# Nanobody design against 4a-hydroxytetrahydrobiopterin dehydratase

The target is 4a-hydroxytetrahydrobiopterin dehydratase from Synechococcus. The site consists mostly of helices, bordered by a strand, a loop and the end of the chain.

Target sequence: MALEEAAINTKLQELGTGWQRHGKRLVLCGTFRNFVDAMAFAQAITPLAESQGHHPDLEIGWGRCTVLLTTHDAGGLTEKDFNLAKAIDCIR

Starting nanobody: QWQLVESGGGLVQAGGSLRLSCTASGFTFSERSMGWYRQTAGNEREWVAAISTGGRTAYADSVKGRFTISRDNAKNTVYLQMNSLKPEDTAVYYCAAGFSRDSDGEYTFYYWGQGTPVTVSS

A model of the two together, with the target as the first chain:
Amino acid sequence: MALEEAAINTKLQELGTGWQRHGKRLVLCGTFRNFVDAMAFAQAITPLAESQGHHPDLEIGWGRCTVLLTTHDAGGLTEKDFNLAKAIDCIR
Amino acid sequence: QWQLVESGGGLVQAGGSLRLSCTASGFTFSERSMGWYRQTAGNEREWVAAISTGGRTAYADSVKGRFTISRDNAKNTVYLQMNSLKPEDTAVYYCAAGFSRDSDGEYTFYYWGQGTPVTVSS
């Protein structure tokens, strides 16, 4: 079920720099030299998402990859979103 | 120029333990997150564990509580201690160097080792 605000704020403090809360989403804006590196980052996220059974939305452009996390069935943020964010922090 | 070399794989009985090592060269190891992945024939690569530059760790649910990732920056080496092994853990295990920031704050490439095979017999 969706986390309460206090829990979200606590868990957000545990994440690496760059993660932001945007409404019901957890957002990381990655910056890269070029499109190849942005795509490589997105591809590196794939096995993490598959292993956890939880998947982000990604917005990719030249030199950028934005990671957006939410739990659709819960209508907000859950532990799954934060667990994937922590895994992403460990590969970046 | 860069190199990742895995070792420590082999044949082990279910319930047993193995310790994998991955030694790195050709890049600044202390500035890179490191990870372990595994792959069985005909399947996609599965993430196993990762460790950040600061030592934070994360694990796939399938190995949590049984596997431990660690790093020794002085030896440019990342380890995977694998306990309570199951036949399902049979795979080729790959070390990966993650993205790091350069002097301009930009991330750089994701690299892979050659793999070390692990077989867990029942």
């Amino acid at each position: 079920m969706a986390l309460e605000e206090a829990a979200i704020n606590t868990k957000l403090q545990e994440l690496g720099t760059g993660w932001q809360r945007h409404g019901k989403r957890l957002v990381l804006c990655g910056t890269f030299r070029n499109f190849v590196d942005a795509m490589a980052f997105a591809q590196a996220i794939t096995p993490l998402a598959e292993s956890q059974g939880h998947h982000p939305d990604l917005e990719i452009g030249w030199g950028r990859c934005t990671v957006l996390l939410t739990t659709h069935d819960a209508g907000g943020l859950t532990e799954k979103d934060f667990n994937l964010a922590k895994a992403i922090d460990c590969i970046r | 120029q860069w190199q990742l070399v895995e070792s420590g794989g082999g044949l082990v009985q279910a319930g047993g333990s193995l310790r994998l090592s991955c030694t790195a060269s050709g890049f600044t190891f202390s500035e890179r997150s490191m990870g372990w992945y595994r792959q069985t024939a005909g399947n996609e690569r599965e993430w196993v564990a990762a460790i950040s530059t600061g030592g934070r760790t994360a694990y796939a649910d399938s190995v949590k509580g049984r596997f431990t990732i660690s790093r020794d920056n002085a030896k440019n080496t990342v380890y995977l201690q694998m306990n309570s092994l199951k036949p399902e853990d049979t795979a080729v295990y790959y070390c990966a160097a993650g993205f790091s920031r350069d002097s301009d704050g930009e991330y750089t490439f994701y690299y892979w080792g050659q793999g070390t095979p692990v077989t867990v017999s029942s």

Numbering runs sequentially along each chain, without an antibody scheme. Initially, the binder's framework rests on target Pro47, Leu48, Ser51 and Ala87, and its CDR1 and CDR2 loops meet target Cys90. Its CDR3 loop reaches target Phe32, Arg33, Ile91, Arg92 and the helix from Asp37 to Ala44.

All structures and binding outcomes here are computed predictions, with nothing measured experimentally. Each trial mutates the baseline, meaning the best binder so far, and only improvements are carried forward.

## Trial 1

What happens when Ser33 to Gly in CDR1 is paired with Glu106 to Tyr in CDR3?

Prediction: The modelled interface improves, and both mutations enter the baseline. Glu106 touched only target Arg33, whereas tyrosine lies against Thr31, Phe32 and Arg33. Gly33 gives up serine's hydrogen bonding to the backbone of target Cys90 and Ile91. Elsewhere, binder Asp102 gains a salt bridge to target Arg33, and binder Ser52 and Tyr107 reach target Cys90 and Gly30, respectively. The broad ring may help seat CDR3, but neither mutation can be credited alone.

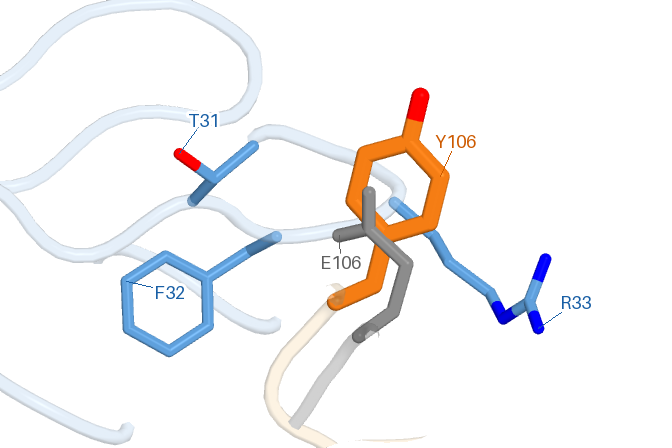
Glu106 to Tyr beside target Thr31, Phe32 and Arg33, with the old side chain gray, the new one orange and target residues blue. In every panel, a dashed line is a polar contact in that particular model; the text follows the consensus of the predictions, so the two can differ.

## Trial 2

How does Tyr107 to Glu in CDR3 fare?

Prediction: Binding is expected to weaken. Tyrosine contacted target Gly30, Phe32 and Arg92 and hydrogen-bonded to Arg92 and the Thr31 backbone. The variant cannot be placed reliably. Although glutamate might pair with arginine, its charge may be costly beside the nonpolar Phe32.

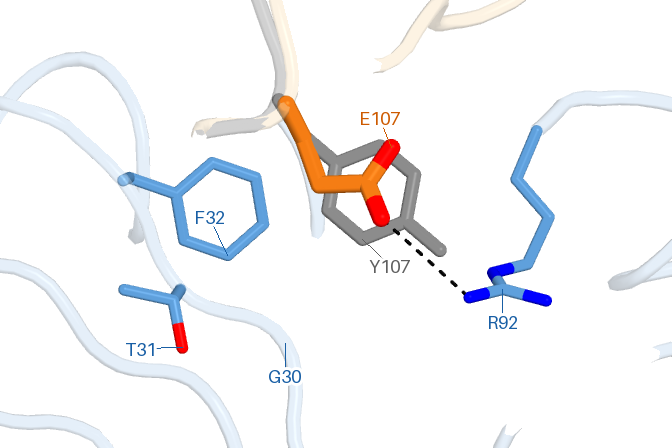
Tyr107 to Glu, with target Gly30, Thr31, Phe32 and Arg92.

## Trial 3

What follows from Gly33 to Trp in CDR1?

Prediction: This mutation is expected to hurt. Gly33 only grazed target Cys90, and with tryptophan the binder's position becomes uncertain. A spot that accommodates serine or glycine may lack room for a double ring.

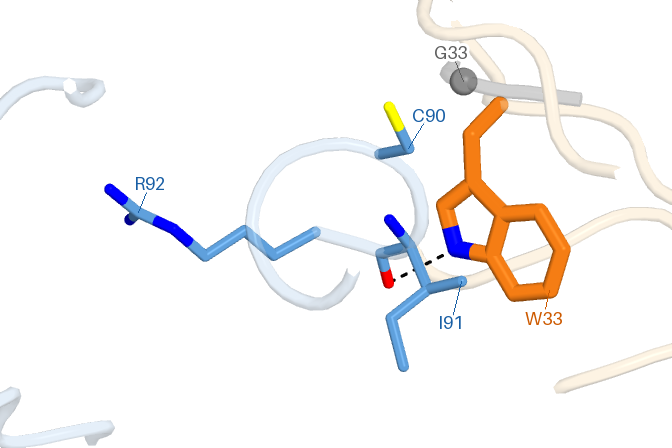
Gly33 to Trp near target Cys90, Ile91 and Arg92.

## Trial 4

What does Gly98 to Leu in CDR3 do?

Prediction: The modelled interface deteriorates. Gly98 made glancing contact with target Ile91, and no dependable arrangement emerges for leucine. Despite the hydrophobic neighbor, a side chain here may crowd the loop or disturb a backbone shape that glycine permits.

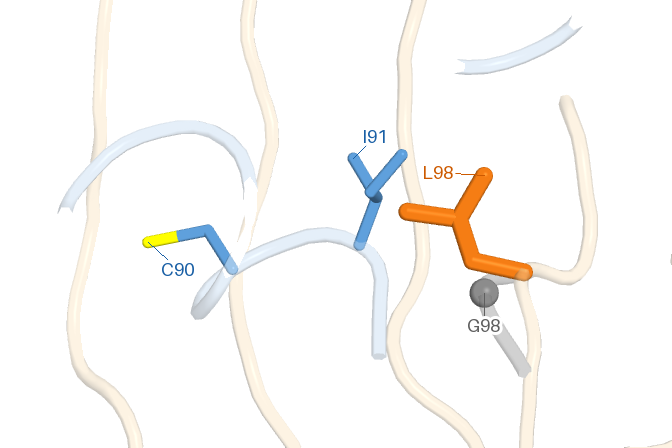
Gly98 to Leu beside target Cys90 and Ile91.

## Trial 5

How do Gly98 to Arg and Phe99 to Leu, both in CDR3, affect the design?

Prediction: Computed binding is much weaker. Phe99 nestled among target Phe32, Ala40, Phe41, Ala44 and Ile91, sharing a backbone hydrogen bond with Ile91. The variant has no trustworthy placement. Leucine may underfill this hydrophobic pocket and arginine may crowd its edge, but their effects cannot be separated.

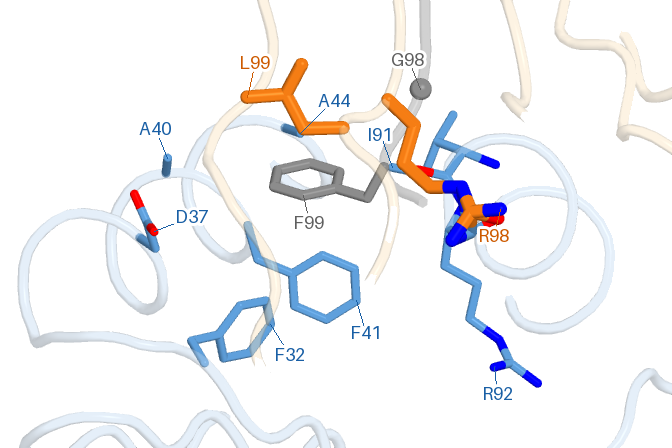
Gly98 to Arg and Phe99 to Leu, with target residues including Phe32, Phe41 and Ile91.

## Trial 6

What is the effect of Tyr107 to Leu in CDR3?

Prediction: Modelled binding is about the same, so the baseline stands. Leucine retains contact with target Phe32 and the backbone hydrogen bond to Thr31, but loses Gly30 and Arg92. Binder Arg101 also comes near the like-charged target Arg92. Set beside the glutamate result, this suggests that nonpolar contact matters more here than tyrosine's hydroxyl.

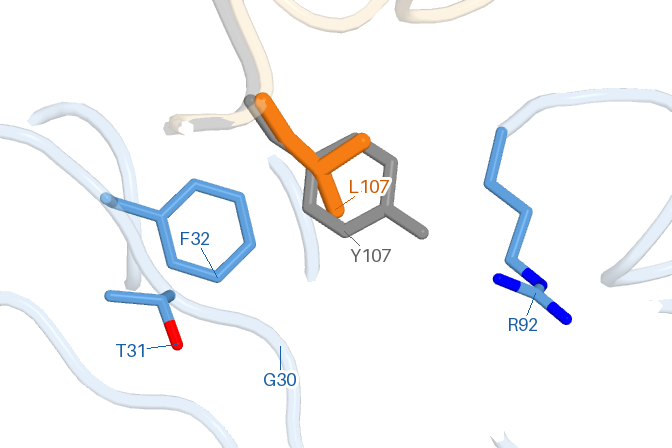
Tyr107 to Leu against target Gly30, Thr31, Phe32 and Arg92.

## Trial 7

What if CDR3 takes both Phe99 to Trp and Tyr107 to Asp?

Prediction: The pair is expected to hurt badly. Both original rings touched target Phe32, and the new contacts cannot be assigned with confidence. Tryptophan may overfill the pocket, while aspartate may share glutamate's charge problem. Either could dominate.

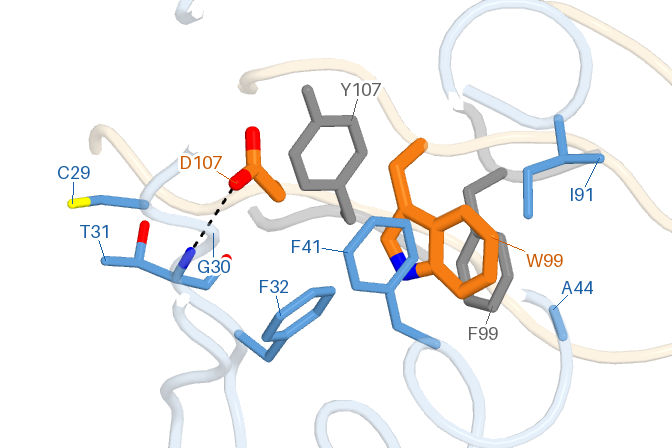
Phe99 to Trp and Tyr107 to Asp, with target residues including Thr31, Phe32, Phe41 and Ile91.

## Trial 8

What comes of Thr57 to Ser in CDR2 with Gly105 to Phe in CDR3?

Prediction: The modelled interface deteriorates sharply. Thr57 only brushed target Cys90, as Gly105 did target Thr31, and the variant's fit is unresolved. Such light contacts do not explain the loss, though the loop may need glycine's flexibility.

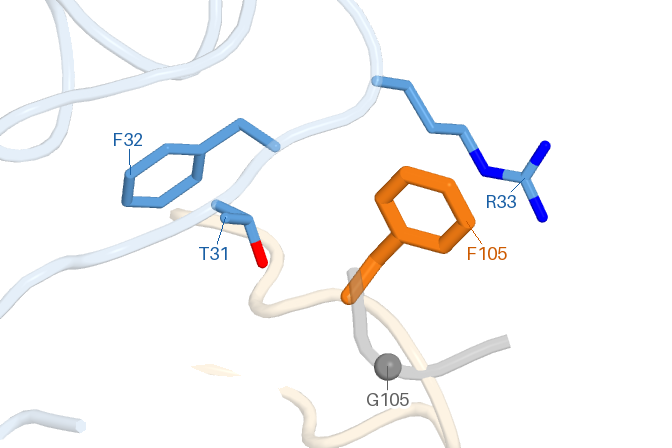
Gly105 to Phe near target Thr31, Phe32 and Arg33.

## Trial 9

How does the design respond to Ser52 to Leu in CDR2 and Tyr106 to Thr in CDR3?

Prediction: Far weaker binding is expected. Ser52 sat against target Cys90, and Tyr106 covered target Thr31 through Arg33. No convincing complex emerges. Leucine could be too bulky, threonine too short, or both.

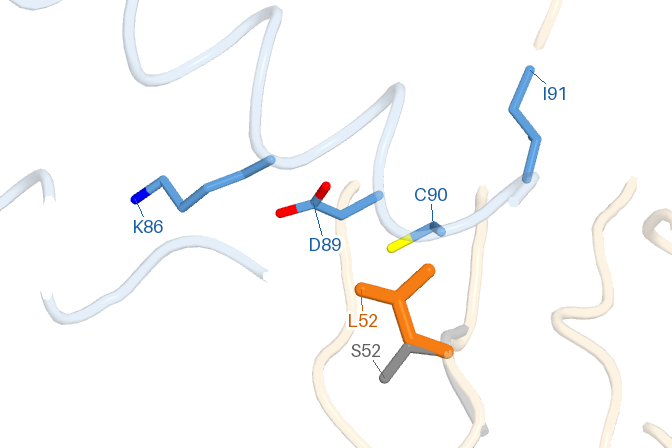
Ser52 to Leu, with the variant laid onto the baseline's pose, near target Lys86, Asp89, Cys90 and Ile91.

## Trial 10

What does Phe99 to Asp in CDR3 bring?

Prediction: Modelled binding weakens greatly. Without the ring among target Phe32, Phe41 and Ile91, the binder has no clear placement. This single mutation shows that position 99 matters, probably because a short, charged side chain neither fills the pocket nor tolerates being shielded from water.

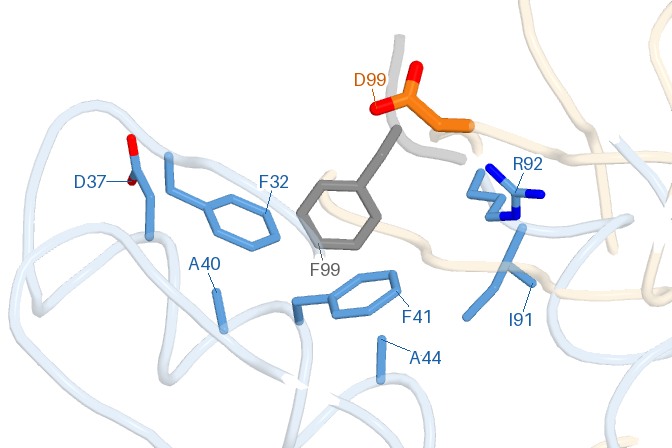
Phe99 to Asp, with the variant overlaid on the baseline's pose, among target residues including Phe32, Phe41 and Ile91.

## Trial 11

Where does Tyr107 to Pro in CDR3 leave the design?

Prediction: Computed binding is essentially unchanged, and tyrosine stays. Proline keeps only the contact with target Phe32, so even the backbone hydrogen bond to target Thr31 appears dispensable. Binder Phe99 loses target Phe32, while binder Trp47 gains a hydrogen bond to target Ser51 and contact with Gln52, which may compensate.

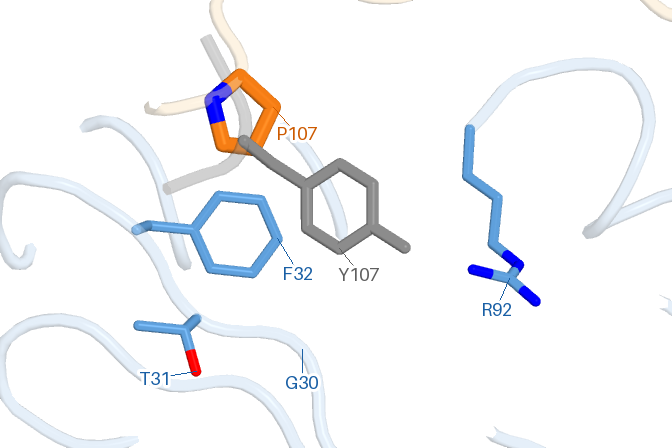
Tyr107 to Pro alongside target Gly30, Thr31, Phe32 and Arg92.

## Trial 12

How does Phe109 to Pro in CDR3 fare?

Prediction: Binding is predicted to be stronger, and Pro109 joins the baseline. Phenylalanine hardly reached target Asp37, whereas proline settles against it, although binder Ala58 loses target Ala87. Proline restricts the backbone and may hold the loop in a shape that fits the helix.

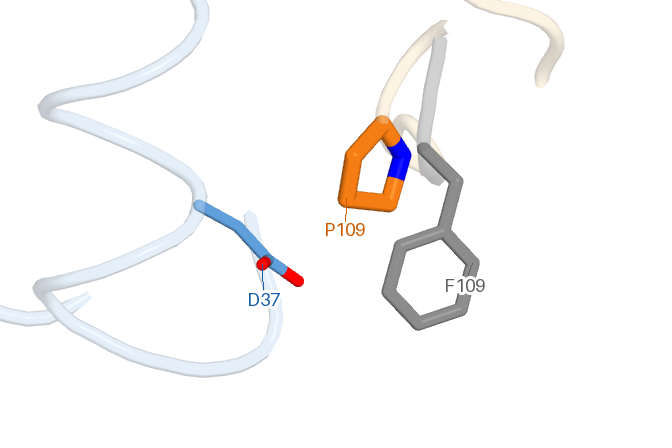
Phe109 to Pro next to target Asp37.

## Trial 13

What follows from Tyr106 to Trp in CDR3?

Prediction: The swap is expected to hurt. Tryptophan touches target Thr31, Phe32 and Arg33 just as tyrosine did, but binder Pro109 parts from target Asp37. The larger ring may shift the loop without gaining a new partner.

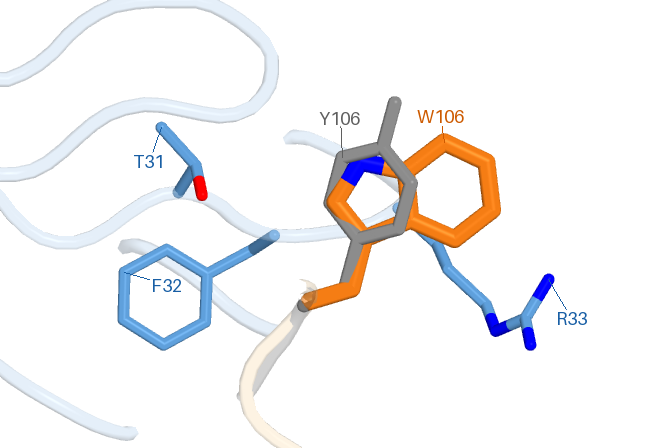
Tyr106 to Trp against target Thr31, Phe32 and Arg33.

## Trial 14

What results from Ser52 to Thr in CDR2 plus Tyr110 to Phe in CDR3?

Prediction: Modelled binding is weaker. Threonine still meets target Cys90, and Phe110 keeps target Ala44 while adding Ile91. However, binder Phe99 loses target Ala44 and binder Pro109 loses target Asp37. The latter loss echoes trial 13 and may matter, but the mutation responsible is unknown.

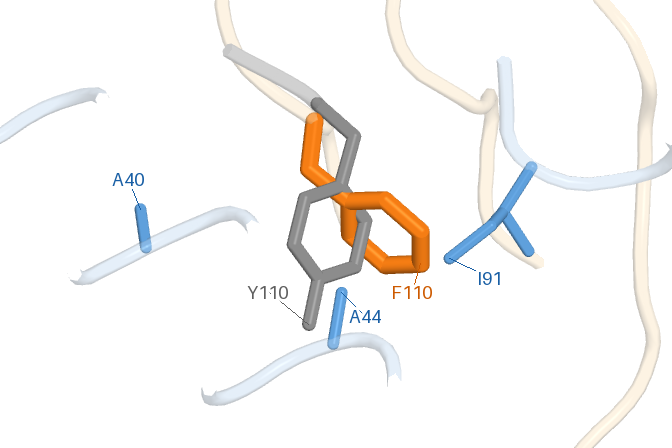
Tyr110 to Phe near target Ala40, Ala44 and Ile91.

## Trial 15

What is the effect of Tyr110 to Gly in CDR3?

Prediction: The modelled interface improves greatly, making this the new baseline. Tyrosine leaned on target Ala44, while glycine has no lasting target contact. Binder Ala58 regains target Ala87, and binder Phe99 loses target Ala44. These contacts do not explain so large a gain. Removing the ring may relieve crowding or let CDR3 bend more comfortably.

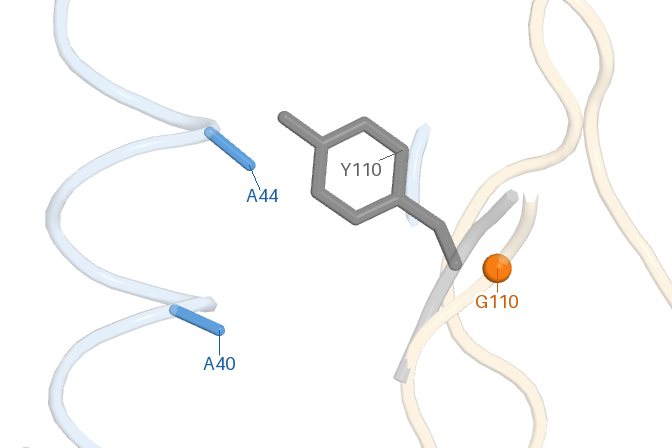
Tyr110 to Gly beside target Ala40 and Ala44.

## Trial 16

What happens when Tyr106 to Glu and Pro109 to Phe restore the starting residues at these CDR3 positions?

Prediction: Binding is expected to be much weaker. Glu106 loses tyrosine's hold on target Thr31 through Arg33, and Phe109 meets target Ala44 and Pro47 instead of Asp37. Binder Asp102 and Asp104 lose their salt bridges to target Arg33, and binder Tyr107 leaves target Gly30. CDR3 appears to shift, at a cost that a new hydrogen bond from binder Arg56 to the target's Glu14 backbone does not offset.

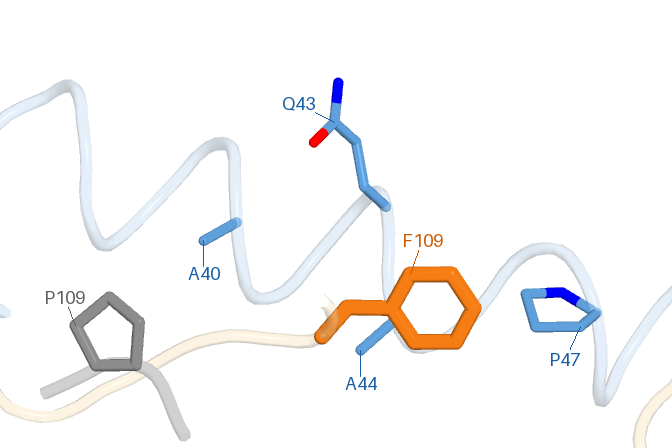
Pro109 to Phe, with the old binder laid onto the new pose, near target Ala40, Gln43, Ala44 and Pro47.

## Trial 17

What does Tyr107 to Leu do now that CDR3 carries Pro109 and Gly110?

Prediction: Computed binding holds roughly level, and the baseline is retained. Leucine again keeps target Phe32 and the Thr31 backbone bond while losing Gly30 and Arg92, and binder Arg101 approaches target Arg92. Tolerance for leucine thus survives the nearby mutations.

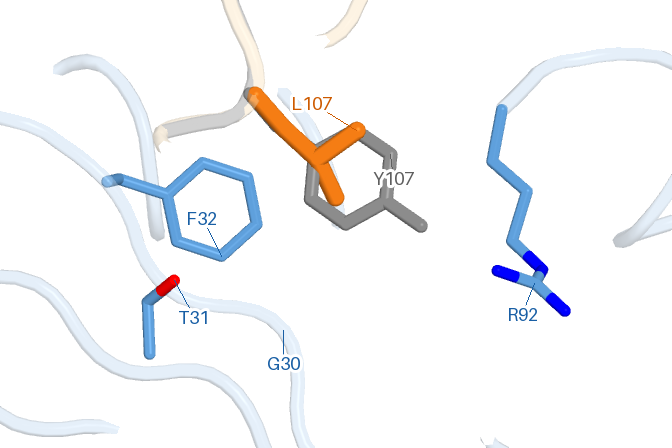
Tyr107 to Leu, with target Gly30, Thr31, Phe32 and Arg92.

## What this target wants from a binder

The best design comes from trial 15 and combines Ser33 to Gly, Glu106 to Tyr, Phe109 to Pro and Tyr110 to Gly. Its interface is confidently modelled, and its predicted binding is far stronger than the starting nanobody's.

Final sequence: QWQLVESGGGLVQAGGSLRLSCTASGFTFSERGMGWYRQTAGNEREWVAAISTGGRTAYADSVKGRFTISRDNAKNTVYLQMNSLKPEDTAVYYCAAGFSRDSDGYYTPGYWGQGTPVTVSS

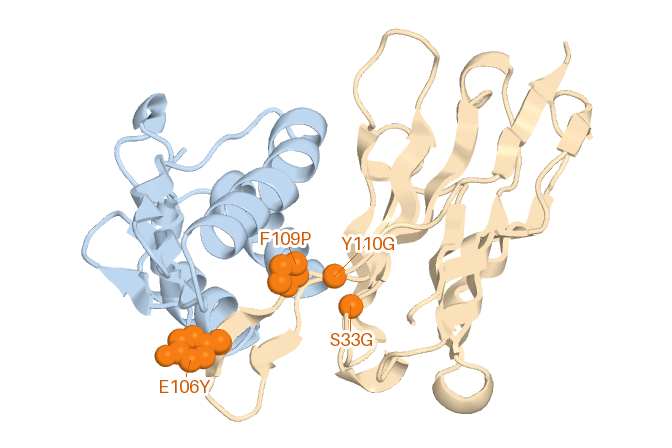
The final complex, with the target pale blue, the binder pale orange and side chains that differ from the start as orange spheres.

The predictions favor a CDR3 that gathers nonpolar side chains around target Phe32. Binder Phe99 occupies the pocket formed by target Phe32, Ala40 and Phe41, and binder Tyr106 covers target Thr31 through Arg33. Binder position 107 accepts tyrosine, leucine or proline, all of which touch target Phe32. Acidic side chains find a partner at binder positions 102 and 104, opposite target Arg33. Loop shape also appears important, with proline favored at binder position 109 and glycine at 110.

Binder Tyr37, Trp47, Ala50 and Ala58 complete the interface along the target's helices, though no trial varies them.

The predictions disfavor acidic residues at binder positions 99 and 107, bulk at 33 and 98, tryptophan at 106 and tyrosine at 110. Larger side chains at binder positions 52 and 105 also look risky, but that evidence comes only from paired mutations.